# Mutations in a minibinder designed against an acylphosphatase

The target was an acylphosphatase from the Patescibacteria group.

Target sequence: MLKHINIKIYGNVQGVGFRQAIKAKADSLNITGYTRNIPNGSVYVESEGEEGNLNKLVEWCNDGPETAEVDSVKVEDGQIKEFDDFKAL

Starting binder sequence: SEDREKLRRVVHEILKRMLERRGVSPERAEEAAKKIPDEDKQKLVELALEFLEEFEIDISAISEDELAVLAQAAAYEEAMKIVRKYLAEHPELQ

The predicted pose of the binder on its target:
Amino acid sequence: MLKHINIKIYGNVQGVGFRQAIKAKADSLNITGYTRNIPNGSVYVESEGEEGNLNKLVEWCNDGPETAEVDSVKVEDGQIKEFDDFKAL
Amino acid sequence: SEDREKLRRVVHEILKRMLERRGVSPERAEEAAKKIPDEDKQKLVELALEFLEEFEIDISAISEDELAVLAQAAAYEEAMKIVRKYLAEHPELQ
Repeated sequence: MLKHINIKIYGNVQGVGFRQAIKAKADSLNITGYTRNIPNGSVYVESEGEEGNLNKLVEWCNDGPETAEVDSVKVEDGQIKEFDDFKAL
Repeated sequence: SEDREKLRRVVHEILKRMLERRGVSPERAEEAAKKIPDEDKQKLVELALEFLEEFEIDISAISEDELAVLAQAAAYEEAMKIVRKYLAEHPELQ
């Protein structure tokens, strides 16, 4: 069953390769959607995939790439939007 | 404008892909996307513009593929209403 979650990643998370790492992880998990930087300094993700794989993505986001310092990860359910692939914006 | 023309092309592709996901052949999906009223397409463009402006995204600086992801995030619900209405009026497409 396809599920949609929104992920907000706070910390020292911009300018450290996070979005490209998220894309690589999402692609490996058959997750579609996108990620982008938000002006408040956070990284935002909309992601769609199987629930187990989405949970793995969230778990991974708590650590992120070695260069990141993740303070918190917030997750909310959202409506399906049928993304075709995953883009790092 | 060039940004609005880019978004218009993106909206066409979104509608085509949504039709294809509902079993419409690529050729028929292309024709259907062309026949959807300009007023409906303009509404999707405006929803995407509002979203992109809120997120401070420079349309000229991203590819059409990247823009399509954001426009779909912004306009999916309205686009689906338009697609469902069109399919209800054209049952031969399914």

All structures and binding effects described here were predicted by computation, and none was measured in the laboratory.

(1) The first candidate introduced E77D into helix 4 of the starting binder, where E77 grazed target Q79. With this mutation, recognition of the target was predicted to continue essentially unaltered, so the starting design remained the parent, the best design so far. D77 also only brushed Q79, suggesting that side-chain length mattered little at this peripheral site.

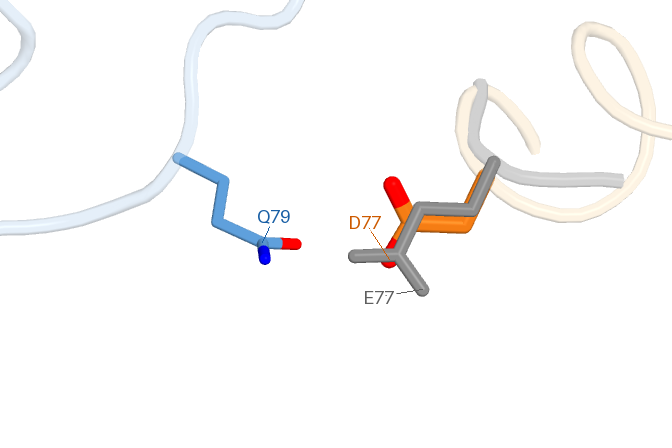
Binder mutation E77D beside target Q79, with the old side chain gray, the new one orange and target residues blue. Only one of the repeated predictions is pictured each time, with dashes for its possible hydrogen bonds; the discussion ignores those that don't recur across predictions.

(2) This candidate combined R21E in helix 1 with F51Y and F55L in helix 3. R21 lay against target E82 and formed a salt bridge with D84, F51 grazed target Y34 and E46, and F55 packed against target R36 with a backbone hydrogen bond to it. Modelled association deteriorated sharply, and the parent was kept. Y51 gained hydrogen bonds to Y34 and E46, but L55 left R36, and E21 placed a negative charge beside E82. Charge reversal at this acidic loop was a plausible cause, though it was not tested alone.

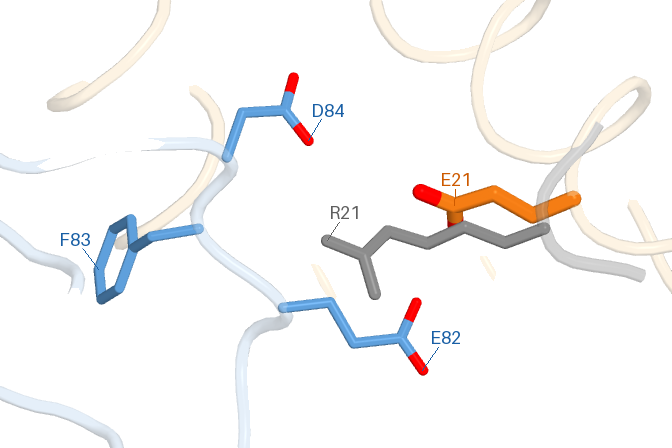
Binder mutation R21E with target E82, F83 and D84.

(3) F55D, I57D and Y76H were made together. F55 and the loop residue I57 rested on target R36, while Y76 in helix 4 covered target I80, K81 and E82 and hydrogen-bonded to E82. The mutant was expected to bind about as avidly as the parent and was not adopted. Both aspartates formed salt bridges with R36, and H76 kept most of the tyrosine's contacts while hydrogen-bonding to the I80 backbone. The new ion pairs may only have offset the cost of stripping water from the charges.

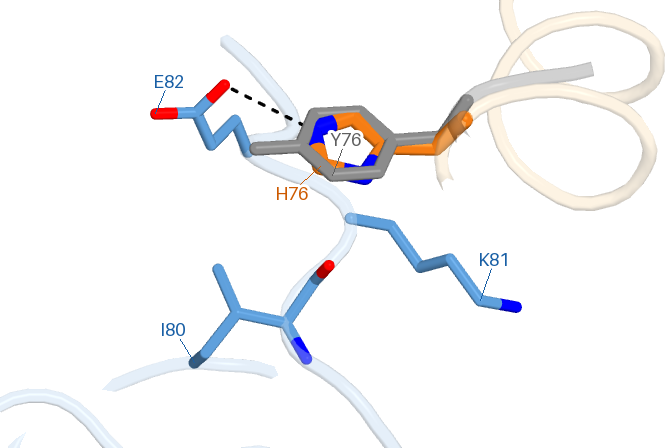
Binder mutation Y76H with target I80, K81 and E82.

(4) This candidate carried F55N, V69F and A73D. F55 contacted target R36. In helix 4, V69 sat against target Y34, F83 and K87, and A73 against F83, with a backbone hydrogen bond to K81. According to the prediction, the variant bound far worse than the parent, which was retained. It could not be placed reliably on the target, so its contacts were unknown. A bulky ring and a carboxylate may have fitted poorly where small nonpolar side chains had met the target's aromatic residues.

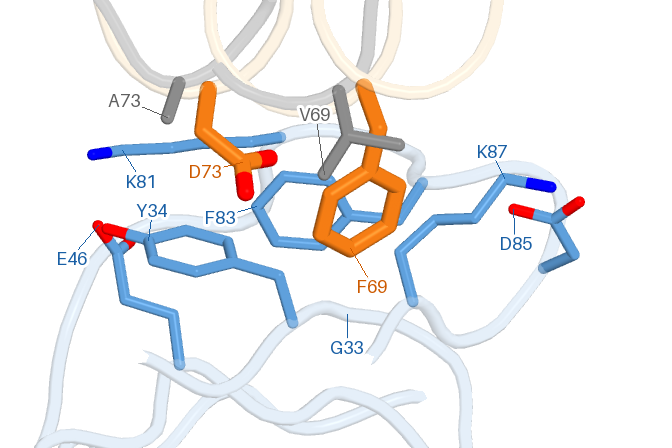
Binder mutations V69F and A73D, overlaid on the parent's pose, with target residues including Y34, K81, F83 and K87.

(5) I62Y altered a loop residue that had no persistent target contact, and Q72K replaced a helix 4 glutamine hydrogen-bonded to the backbone of target K81 and E82. The pair boosted predicted binding, and this candidate became the parent. Y62 reached target L89. K72 kept the bond to the E82 backbone, packed against that residue and added a salt bridge with D84. Either the added nonpolar contact or the positive charge at the acidic loop could have been responsible.

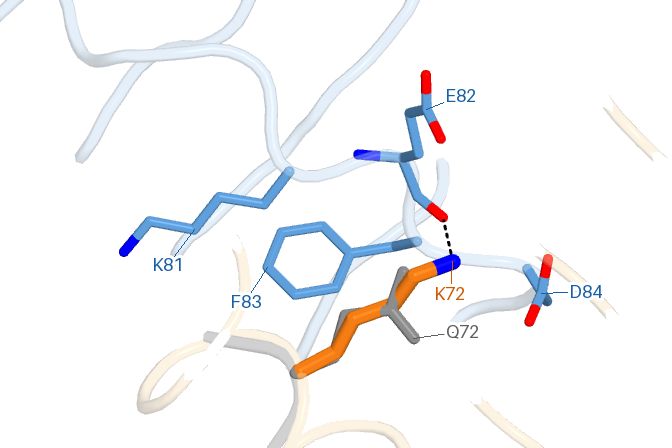
Binder mutation Q72K with target K81, E82, F83 and D84.

(6) Y76F removed the hydroxyl from a ring that lay across target I80, K81 and E82 and hydrogen-bonded to E82. Computed affinity stayed roughly level, and the parent was unchanged. F76 kept the packing without the hydrogen bond, implying that the hydroxyl contributed little.

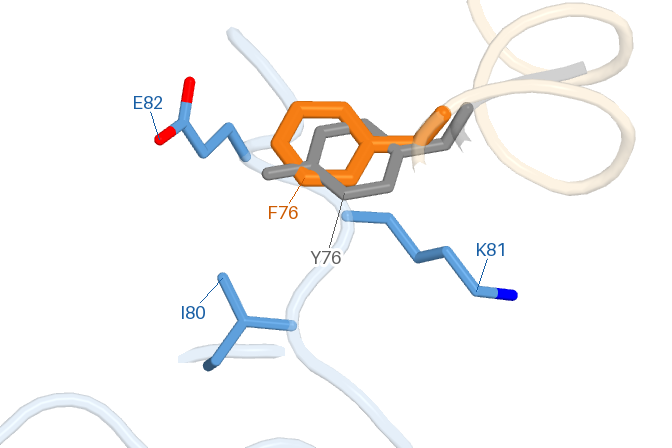
Binder mutation Y76F with target I80, K81 and E82.

(7) R17K and M18K were introduced into helix 1, where R17 formed a salt bridge with target D84 and M18 had no lasting target contact. Recognition of the target was predicted to deteriorate, and both were discarded. K18 paired with target E82, but K17 scarcely reached D84, and binder K72 lost its hold on E82 while gaining contact with F83. The new lysine at 18 may have competed with K72 for E82 instead of adding to the network.

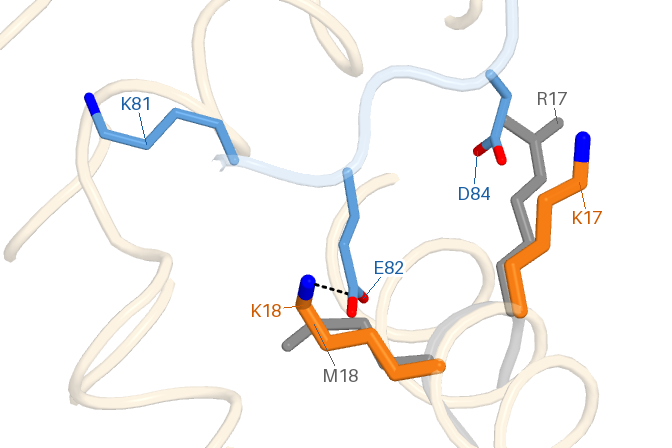
Binder mutations M18K and R17K with target K81, E82 and D84.

(8) R21K was tested alone. In this parent, R21 hydrogen-bonded to the backbone of target E82 and F83, packed against E82 and paired with D84. Association seemed to hold in the model, and the parent stood. K21 retained the D84 salt bridge and the bond to the E82 backbone, which apparently sufficed in this setting.

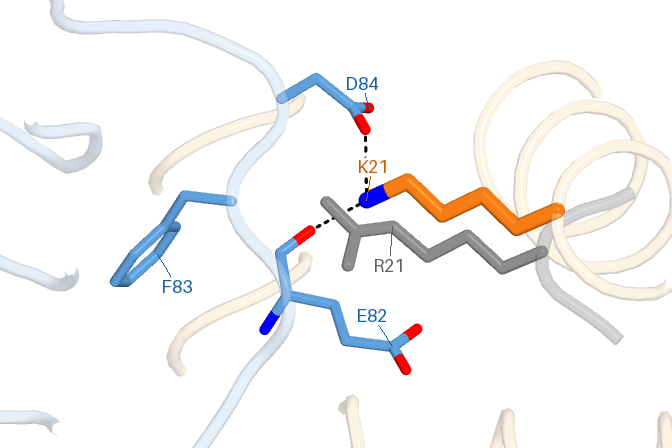
Binder mutation R21K with target E82, F83 and D84.

(9) This candidate combined R22K, F55N and K72M. R22 in helix 1 paired with target E82, F55 rested on target R36, and K72 engaged both E82 and D84. The mutant was expected to bind less avidly than the parent and was dropped. K22 made no consistent contact, N55 hydrogen-bonded to R36, and M72 packed against target F83. Although binder R21 picked up a salt bridge with E82, the ion pairs lost at 22 and 72 probably outweighed it.

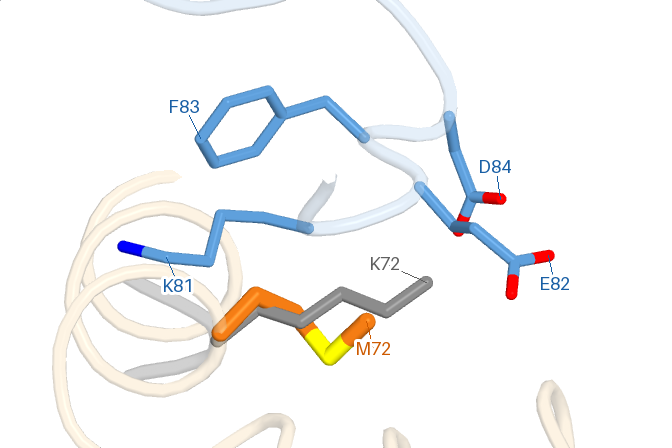
Binder mutation K72M with target K81, E82, F83 and D84.

(10) P26E in helix 2 was combined with A68K and A88E in helix 4, all at positions without steady target contact. According to the prediction, the variant bound better than the parent, and it was carried forward. E26 and E88 stayed clear of the target, K68 just brushed target D84, and binder V69 gained packing against target G33 and L89. Extra positive charge near D84 or a subtle reseating of helix 4 may have helped, but the contacts gave no clear explanation.

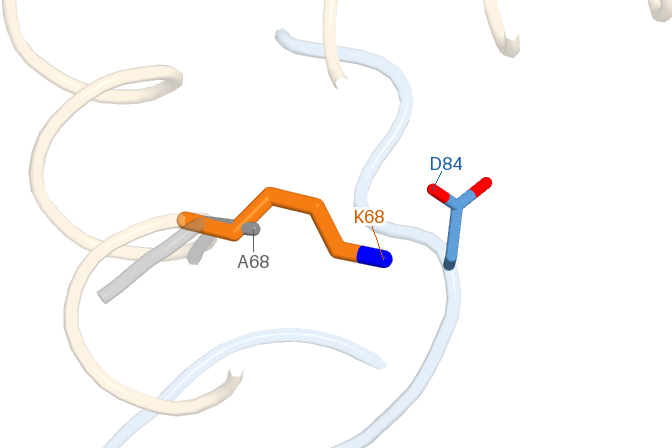
Binder mutation A68K near target D84.

(11) F55R replaced the phenylalanine that packed against target R36. This single mutation boosted predicted binding and gave the next parent. R55 still lay against R36 despite their like charges, and binder R21 gained a salt bridge with target E82. Arginines can stack through their flat guanidinium groups, which might have suited this site. Charge complementarity did not explain the gain, and the effect may have been partly indirect.

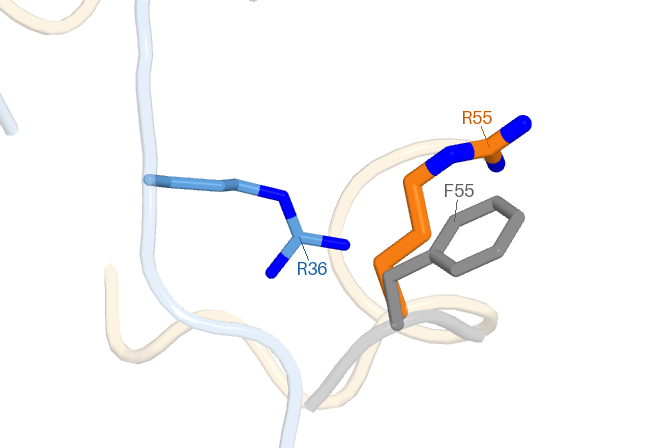
Binder mutation F55R beside target R36.

(12) E13R in helix 1, with E31K and K34E in helix 2, reversed three charges that made no sustained target contact. Predicted affinity remained about level, and the parent was kept. The new side chains also stayed off the target, which probably explained the tolerance. Elsewhere, binder K68 paired with target D84, while R21 lost its bond to the target F83 backbone.

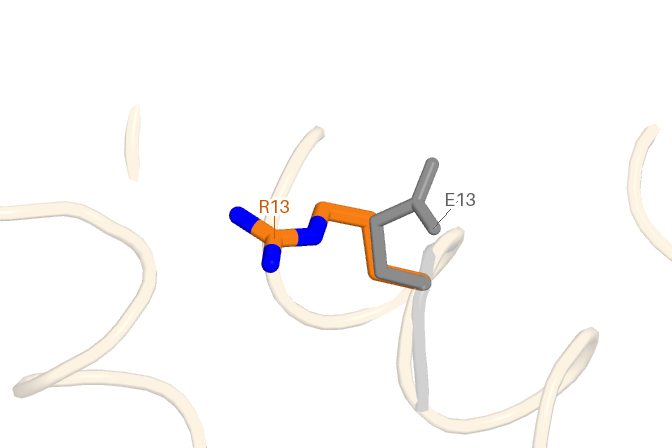
Binder mutation E13R, with no target residue close enough to be drawn.

(13) R21K was combined with I57Q and E66V. R21 now paired with both target E82 and D84, I57 rested on target R36, and E66 in helix 4 lay against target L89. Recognition was predicted to deteriorate greatly, and the candidate was set aside. Q57 and V66 kept their packing partners, but K21 lacked the E82 salt bridge, and binder Y62 and R17 lost their packing against L89 and D84, respectively. Since R21K alone had been tolerated, the loss may have come from the other mutations or from arginine's larger role in this parent.

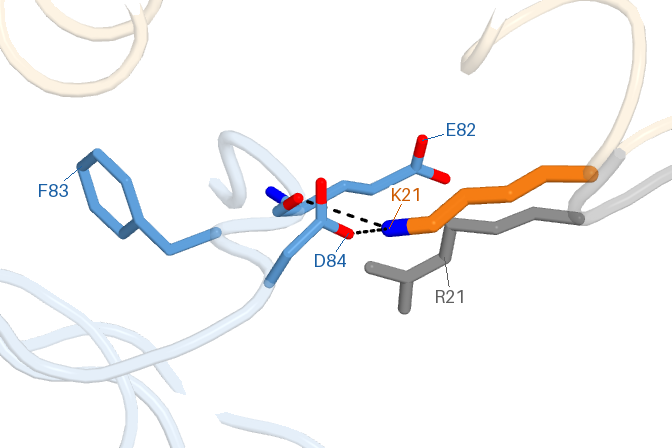
Binder mutation R21K with target E82, F83 and D84.

(14) E56D, in the loop after helix 3, and E77D shortened glutamates that grazed target P39 and Q79, respectively. Modelled association seemed to hold, and the parent remained. Neither aspartate kept a regular contact, and binder A73 lost its backbone hydrogen bond to target K81. These marginal interactions appeared dispensable.

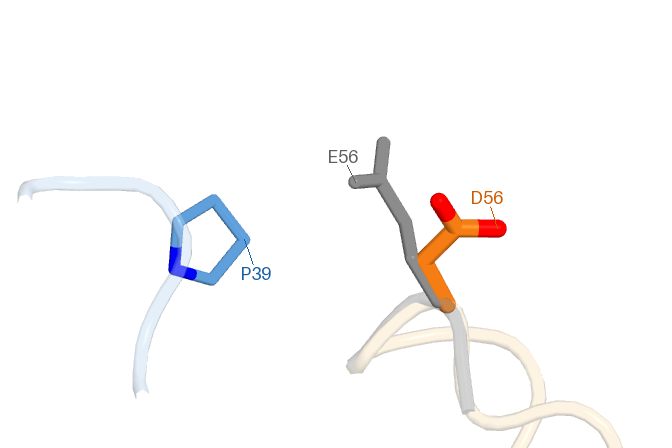
Binder mutation E56D near target P39.

(15) This candidate carried R17Q, Y62Q and V69A. R17 packed and paired with target D84, Y62 lay against target L89, and V69 contacted target Y34, F83, K87 and L89. The mutant was expected to bind less avidly than the parent and was not retained. Q17 offered only a hydrogen bond to D84, Q62 disengaged, A69 reached only Y34, and binder A73 lost contact with F83. Thinner nonpolar packing was a likely contributor, which a new salt bridge from binder K68 to D84 apparently could not offset.

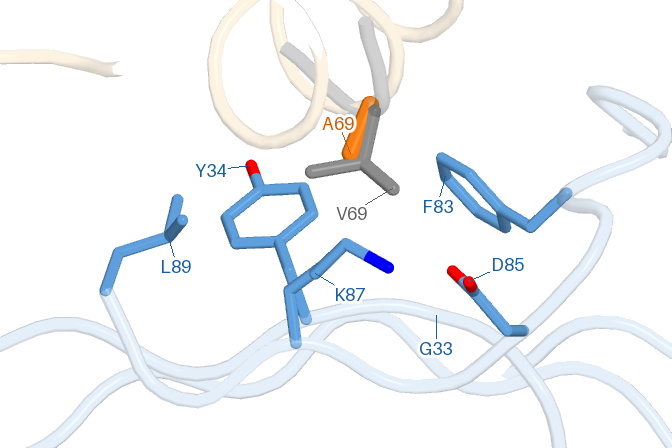
Binder mutation V69A with target residues including Y34, F83, K87 and L89.

(16) R17K was made alone, replacing the arginine that packed and paired with target D84. According to the prediction, the variant bound much as the parent did, and the parent was kept. K17 packed against D84 without the salt bridge, suggesting that this ion pair was not essential. This also pointed to M18K, or the combination, in candidate 7, although the parents differed.

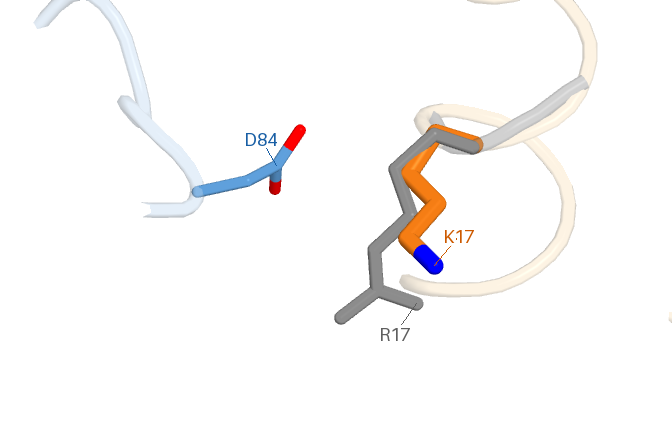
Binder mutation R17K beside target D84.

The best design overall was candidate 11, which carried P26E, F55R, I62Y, A68K, Q72K and A88E. It was predicted to bind far better than the starting design, with a confidently modelled interface.

Final binder sequence: SEDREKLRRVVHEILKRMLERRGVSEERAEEAAKKIPDEDKQKLVELALEFLEEREIDISAYSEDELKVLAKAAAYEEAMKIVRKYLEEHPELQ

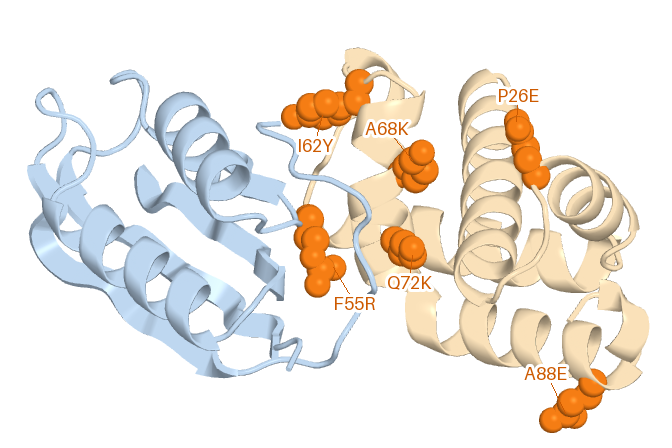
The final complex, with the target pale blue, the binder pale orange and side chains that differ from the start as orange spheres.

The predictions favored positive side chains around the target's acidic E82 and D84, supplied by binder R17, R21, R22 and K72. Lysine was tolerated singly at 17 and, in an earlier parent, at 21. They also favored close packing against target Y34, F83, K87 and L89, provided by Y62, E66, V69, L70 and A73, with a medium-sized nonpolar residue at 69 and a small one at 73. Position 76 accepted tyrosine, phenylalanine or histidine over target I80 to E82. At target R36, arginine at 55 was preferred alongside I57, while acidic partners brought no evident gain.

Changes to avoid, each seen only in combination with others, included an acid at 21 or 73, lysine at 18, loss of the charge at 72, a much larger or smaller residue at 69, and mutations that drew position 62 away from target L89.